# Substitutions in a nanobody against an EssD-like domain

This site posed a problem of mixed chemistry: a binder had to cover strands bearing both hydrophobic and polar side chains while accommodating an acidic loop beside them. The target was a type VII secretion system protein EssD-like domain-containing protein from Pseudomonadota, possibly just one domain of it.

Target: MGLSDSGLHAKYRHNENGSLKSATAKIRTEDLGKGTSTNSSSRIFARNLGCEGDDAGHAIGNRLGGSGGKSNVFPQAPSVNRGEFRDFEGDVAESVKRGSNVIVRVVPQYDEGSTRPHSILYQARVDGSTESRIFLNPCSCNC

Starting nanobody: EVQLVESGGGVVQPGGSLRLSCVASRIISRLFVIAWYRQTPGNQRDWLATISNDDKTYYADSVKGRFTVSRDNAKNTVYLQMNSLRPEDTALYYCRDLADDYWGQGTLVTVSS

Modelled complex:
Amino acid sequence: MGLSDSGLHAKYRHNENGSLKSATAKIRTEDLGKGTSTNSSSRIFARNLGCEGDDAGHAIGNRLGGSGGKSNVFPQAPSVNRGEFRDFEGDVAESVKRGSNVIVRVVPQYDEGSTRPHSILYQARVDGSTESRIFLNPCSCNC
Amino acid sequence: EVQLVESGGGVVQPGGSLRLSCVASRIISRLFVIAWYRQTPGNQRDWLATISNDDKTYYADSVKGRFTVSRDNAKNTVYLQMNSLRPEDTALYYCRDLADDYWGQGTLVTVSS
């Protein structure tokens, strides 16, 4: 109820140090393919929290309707984006296309005091059944 | 409500082994994603290992090959098997429920000759 043409309805929480604590969204069929690319502001934000070689990774994926803005990005190793993380987002998109009720929750994991996550917990609730995945986020720079 | 309790800490010689346990209280019947952390004196807590609800496991480089995380869902318990222990592994070890952000109280491991 209260749907809008303006994009994905998501909730974001951030830690006191500015890093992403969690992103949660209900993904609907009309959200697919409506995400936006990162911009200079979000890339600077992610670089400041992570390391030189990091991308500004979408927490809620672009293909799932996720924004490229600062609220939805975390510093992510480029190599992580190409495989398992992307594949899991694809599985979620397929569930949405089939008409399933889909809620995703993305929770970057940190060493205490750190602003760069060492891994990402990804939870997808599909028609009441929850799958959880962990994606490593190895640092290739001087972290 | 959930309570996490670590146990199995103690004193061991370098090269020795210990197995830590993380048990969820009877109030919660599930463990989704559990991580182990440790805290050395004067430092913040560092991540060591995570086990997901599909039993895939993940390790920090500092412990890979020496530590193994596992679970027994019938006992609602997650284990951390620590082998080839070194003095620098001396720390307070915590388990953490990543889904609901609960921490245990910690169990002390001391590695000294």

All structures and binding effects here were computed, not measured. Numbering runs sequentially along each chain, without an antibody scheme. Substitutions were always in the nanobody, and each trial was built on and compared with the best design so far, the current lead.

## Trial 1: V33L/N53Y/A99K

Val33 in CDR1 rested on target Leu121 and Ile134, Asn53 in CDR2 grazed target Thr130 and Ser132, and the backbone of Ala99 in CDR3 hydrogen-bonded to target Arg105. The variant was predicted to reduce binding sharply. No reliable pose emerged. Lysine near Arg105 may have been repelled, but the substitutions could not be separated.

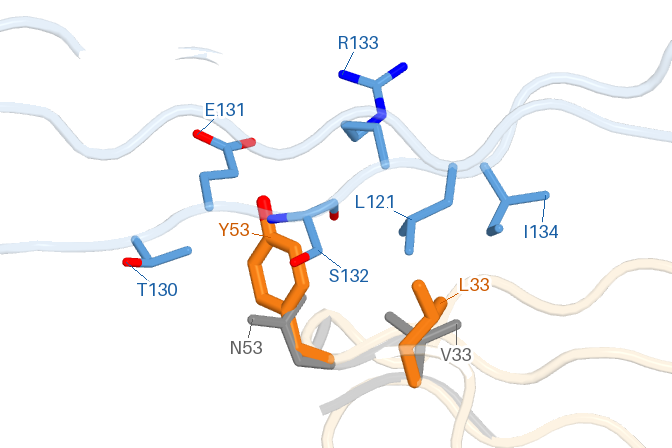
N53Y and V33L on the earlier pose near target Leu121, Ser132 and Ile134, with old side chains gray, new ones orange and target residues blue. Here and below, any dashes link polar atoms that lie close in one sampled model; the text counts only contacts that most of the models share.

## Trial 2: S29F/V33I/D54K

Ser29 (CDR1) and Asp54 (CDR2) had no lasting target contacts, while Val33 lay against target Leu121 and Ile134. Predicted affinity was higher, and this became the current lead. Ile33 lightly touched target Leu121, Ser132 and Ile134, Lys54 brushed target Glu131, and Phe29 made no lasting contact. Extra hydrophobic bulk or better charge pairing may have helped.

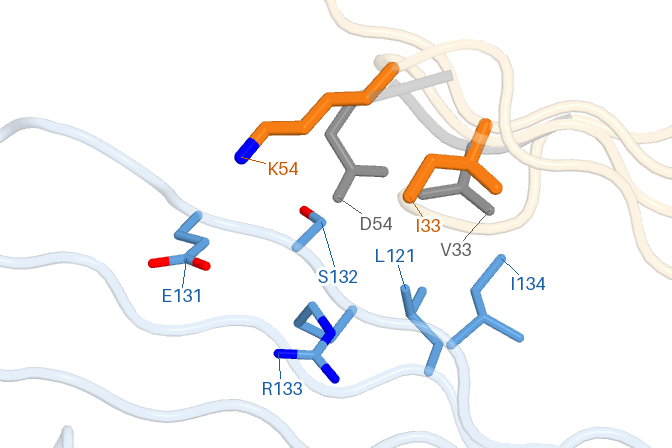
V33I and D54K near target Leu121, Glu131, Ser132 and Ile134.

## Trial 3: I33Q/Y58N/R96D

Ile33 skimmed the target's hydrophobic patch, and Arg96 (CDR3) grazed target Gln109. Tyr58 (CDR2) covered target Ile134 and Leu136 and hydrogen-bonded to the Ile134 backbone. With these substitutions, binding was expected to weaken greatly. The variant could not be placed confidently, plausibly because polar amides made poor cover for hydrophobic side chains.

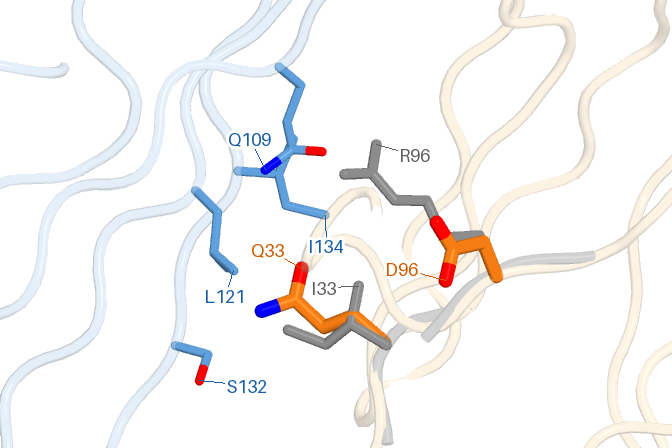
I33Q and R96D on the earlier pose near target Gln109, Leu121, Ser132 and Ile134.

## Trial 4: L98I

Leu98 in CDR3 leaned on target Gln109. The variant performed far better in the prediction and became the current lead. Ile98 kept Gln109 and also reached target Leu121. Since the two residues are isomers, shape was the likely reason: branching nearer the backbone apparently suited this surface.

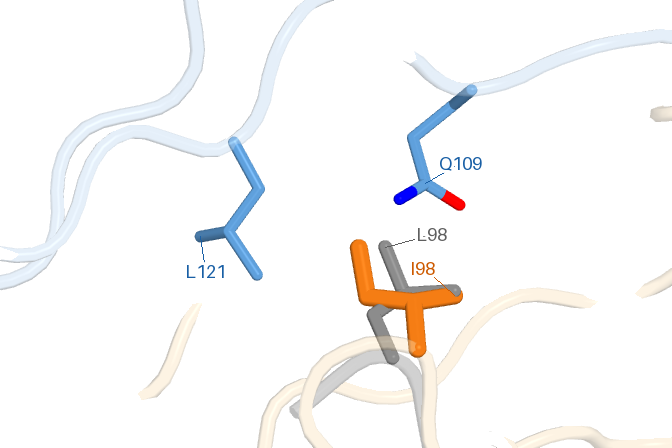
L98I beside target Gln109 and Leu121.

## Trial 5: Y58D/R96K/A99E/D101F

Tyr58 covered target Ile134 and Leu136, Arg96 grazed target Gln109, Ala99 bonded to target Arg105, and Asp101 (CDR3) formed a salt bridge with target Lys21. Modelled binding fell steeply, with no dependable pose. Losing either the aromatic ring or the bridging acid could have contributed.

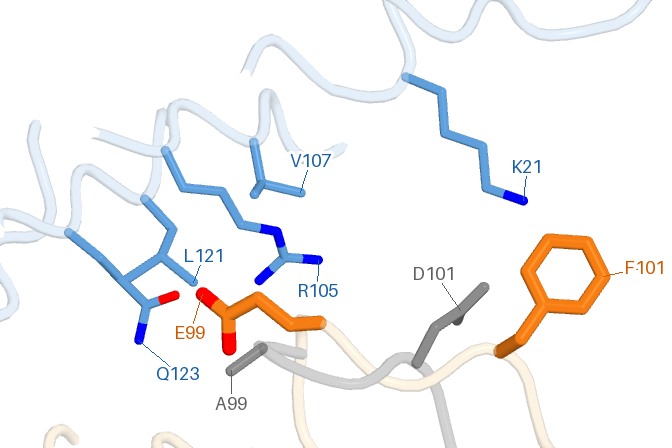
A99E and D101F on the earlier pose near target Lys21, Arg105 and Gln123.

## Trial 6: A99E

Ala99 held target Arg105 through its backbone. With glutamate there, predicted affinity was lower than the current lead's. Glu99 kept that bond and added packing and a hydrogen bond with target Gln123. These contacts did not explain the loss, although stripping water from a carboxylate can cost more than a hydrogen bond repays.

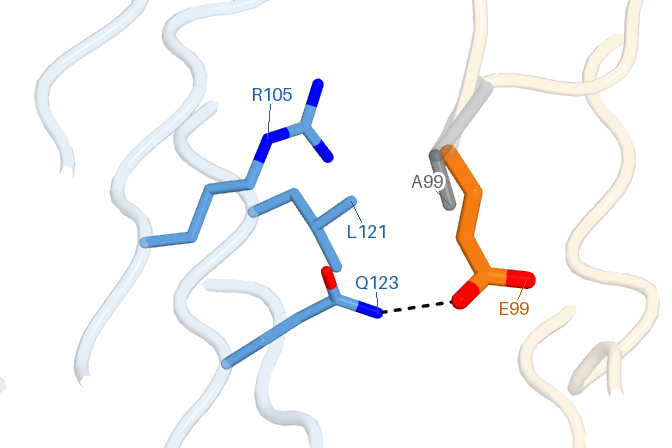
A99E near target Arg105, Leu121 and Gln123.

## Trial 7: Y58D

Tyr58 lay across target Ile134 and Leu136. Replacing it alone was expected to weaken binding severely. No credible pose remained, presumably because a short, charged side chain could not cover this hydrophobic pair. This substitution could have accounted for trial 5 by itself.

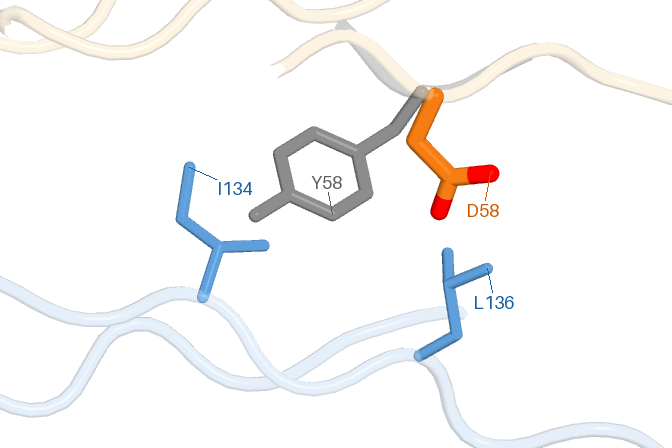
Y58D on the earlier pose beside target Ile134 and Leu136.

## Trial 8: R96K/A99L/D101R

Arg96 brushed target Gln109, Ala99 bonded to target Arg105, and Asp101 paired with target Lys21. The variant performed far worse than the current lead in the model. Leu99 settled against target Val107 and Leu121 but lost the backbone bond, while Lys96 and Arg101 made no lasting contacts. The new packing seemingly could not offset the lost polar interactions.

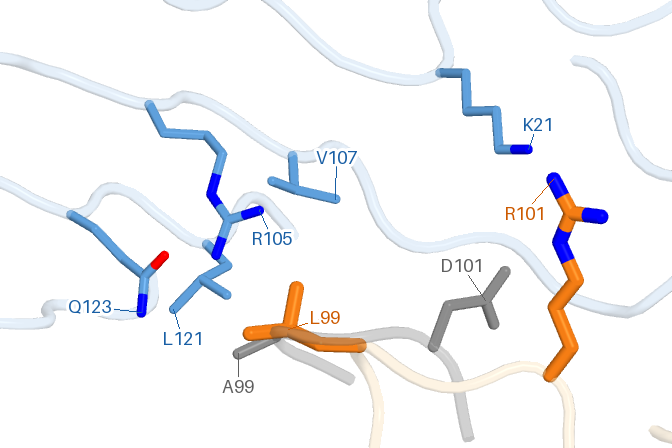
A99L and D101R near target Lys21, Arg105, Val107 and Leu121.

## Trial 9: L31V/F32L/N53D/A99E

Leu31 and Phe32 in CDR1 had no persistent target contacts, Asn53 grazed target Ser132, and Ala99 bonded to target Arg105. The combination was predicted to improve binding and became the current lead. Val31 and Leu32 stayed off the target, Asp53 still grazed Ser132, and Glu99 repeated its trial 6 contacts. Because A99E alone had lost ground, the gain presumably depended on the accompanying substitutions, though the contacts did not show how.

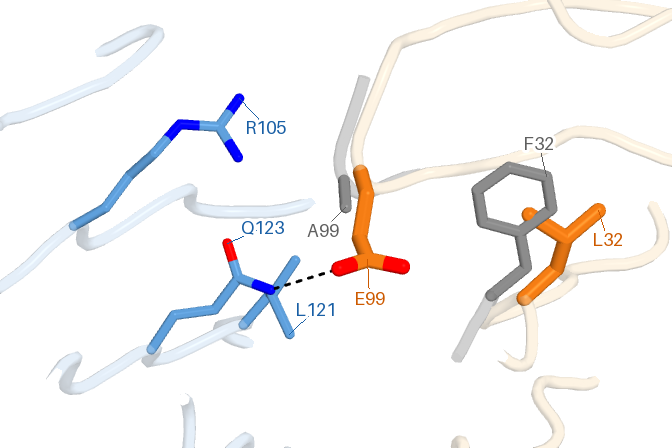
A99E and F32L, with target Arg105, Leu121 and Gln123.

## Trial 10: Y58F

In the current lead, Tyr58 covered target Ile134 and Leu136 and hydrogen-bonded to the Ile134 backbone. Predicted affinity was similar with phenylalanine, and tyrosine was kept. Phe58 lost the bond but retained the packing, suggesting that the ring mattered more than the hydroxyl.

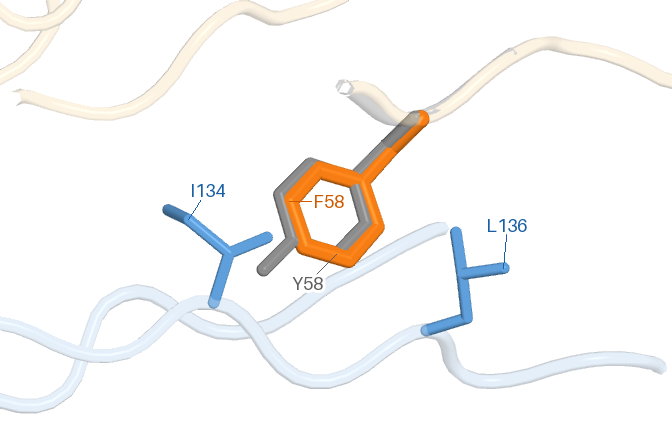
Y58F beside target Ile134 and Leu136.

## Trial 11: F29D/S52D/E99T

Phe29 had no lasting contact, Ser52 (CDR2) skimmed target Ile134, and Glu99 engaged target Arg105 and Gln123. Binding was expected to persist about unchanged, so the current lead stayed. Asp29 and Asp52 behaved like their predecessors. Thr99 kept the Arg105 bond but lost Gln123, while the binder's Lys54 gained a hydrogen bond to the target Ser132 backbone. Either Gln123 contributed little or the effects cancelled.

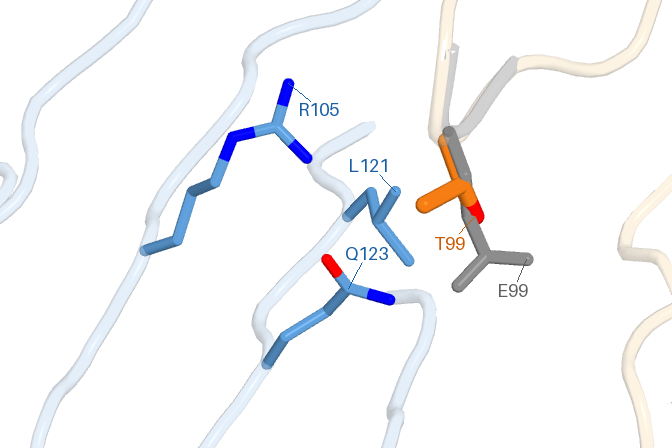
E99T near target Arg105, Leu121 and Gln123.

## Trial 12: I33V

Ile33 lightly touched target Leu121, Ser132 and Ile134. Restoring valine gave a variant that performed far worse in the prediction. Val33 only grazed Ile134, so isoleucine's extra carbon probably helped span the patch. This also suggested that V33I had contributed in trial 2.

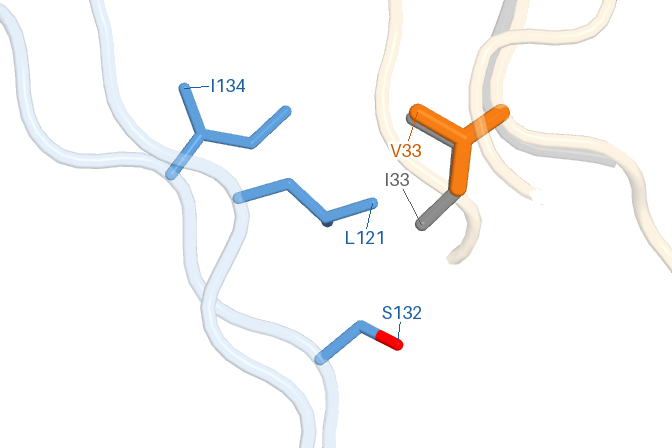
I33V near target Leu121, Ser132 and Ile134.

## Trial 13: I33S/Y58W/I98N/E99H

Ile33 and Tyr58 met the patch around target Ile134, Ile98 rested on target Gln109 and Leu121, and Glu99 engaged target Arg105 and Gln123. The variant was predicted to reduce binding drastically, and no trustworthy pose was found. Making both isoleucines polar probably removed needed hydrophobic cover, though no substitution was isolated.

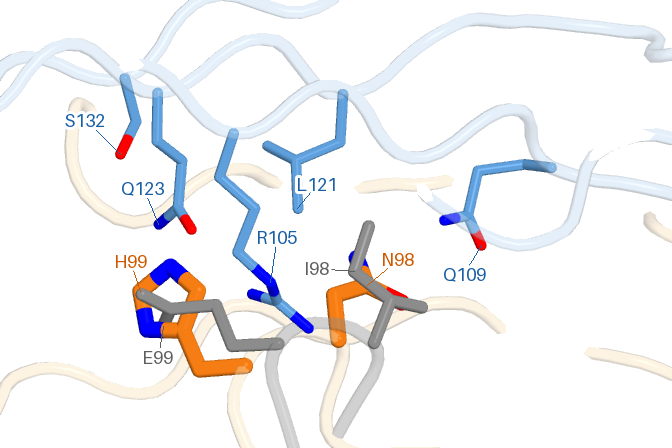
E99H and I98N on the earlier pose near target Arg105, Gln109, Leu121 and Gln123.

## Trial 14: S52F/D53H/Y58V/I98H

Ser52 and Asp53 grazed target Ile134 and Ser132, respectively. Tyr58 covered target Ile134 and Leu136, and Ile98 met target Gln109 and Leu121. Computed affinity was much lower, without a convincing pose. Valine may have been too short to replace the ring, and histidine too polar to replace isoleucine.

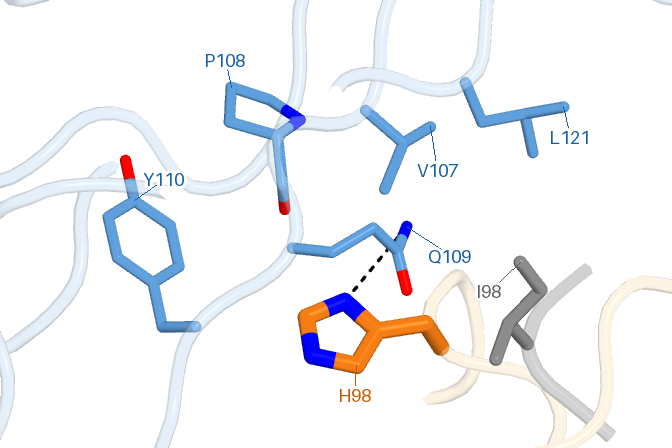
I98H near target Val107, Gln109, Tyr110 and Leu121.

## Trial 15: D53N

Asp53 made only a glancing contact with target Ser132. With asparagine restored, binding was expected to stay about the same, and aspartate was retained. Asn53 touched Ser132 just as lightly, so this charge was unlikely to explain the gain in trial 9.

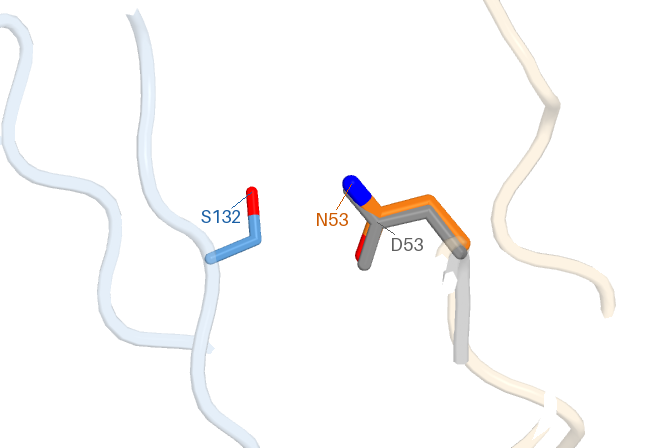
D53N beside target Ser132.

## Trial 16: S52I/Y58W/R96I/E99F

Ser52 skimmed target Ile134, Tyr58 covered target Ile134 and Leu136, Arg96 grazed target Gln109, and Glu99 bonded to target Arg105 and Gln123. The variant performed far worse in the model.

Ile52 pressed against target Ser132 and Ile134, Trp58 preserved tyrosine's contacts, and Ile33 sat more firmly on target Leu121. Phe99 lay against target Arg105, Val107 and Leu121 but lost its hydrogen bonds, and Ile96 had no lasting contact. As in trial 8, losing the Arg105 backbone bond or replacing Arg96 may have outweighed the added packing.

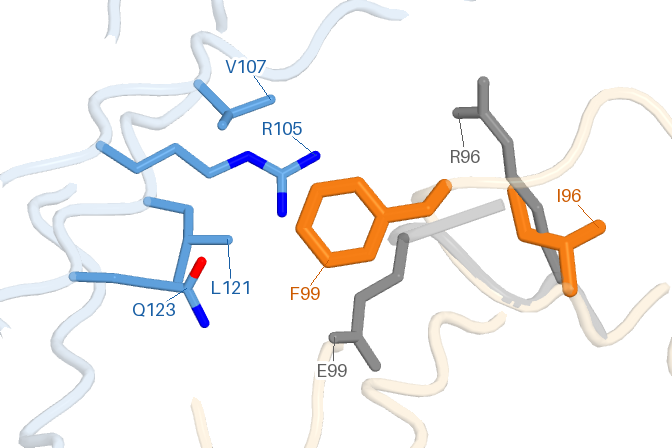
E99F and R96I near target Arg105, Val107, Leu121 and Gln123, with the old binder laid onto the new pose.

## The overall best design

The trial 9 design, carrying S29F/L31V/F32L/V33I/N53D/D54K/L98I/A99E, finished best. It had a confidently modelled interface and was predicted to bind far better than the starting nanobody.

Final nanobody: EVQLVESGGGVVQPGGSLRLSCVASRIIFRVLIIAWYRQTPGNQRDWLATISDKDKTYYADSVKGRFTVSRDNAKNTVYLQMNSLRPEDTALYYCRDIEDDYWGQGTLVTVSS

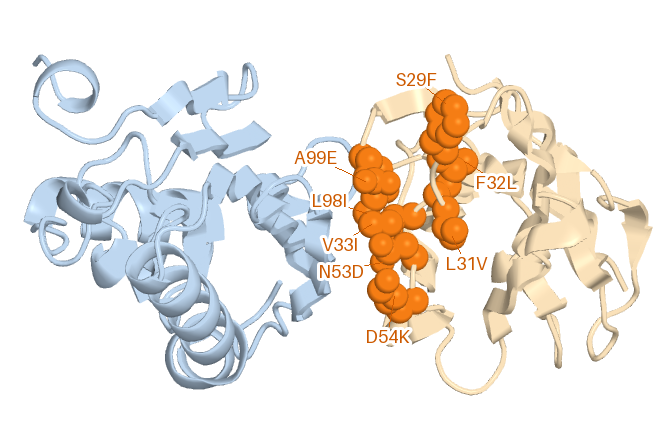
The whole final complex, with the target pale blue, the binder pale orange and side chains that differ from the start as orange spheres.

## What this target wants from a binder

The predictions favored closely fitted hydrophobic cover over the strands: isoleucine at binder positions 33 and 98, near target Leu121, and tyrosine or phenylalanine at 58, over target Ile134 and Leu136. At binder position 99, they favored keeping the backbone bond to target Arg105, as alanine, glutamate and threonine did.

The framework held the target's loop, with Tyr37 bonding to the target Tyr110 backbone, Gln44 and Arg45 engaging target Glu112, and Trp47 meeting target Asp111 and His118. These residues were never varied, nor was Asp46, which sat near the like-charged target Asp111.

The predictions disfavored aspartate at binder position 58 and valine at 33. Variants with polar residues at 33 or 98, bulky hydrophobes at 99, or replacements for Arg96 or Asp101 also fared poorly, but always carried other substitutions, so those warnings are less certain.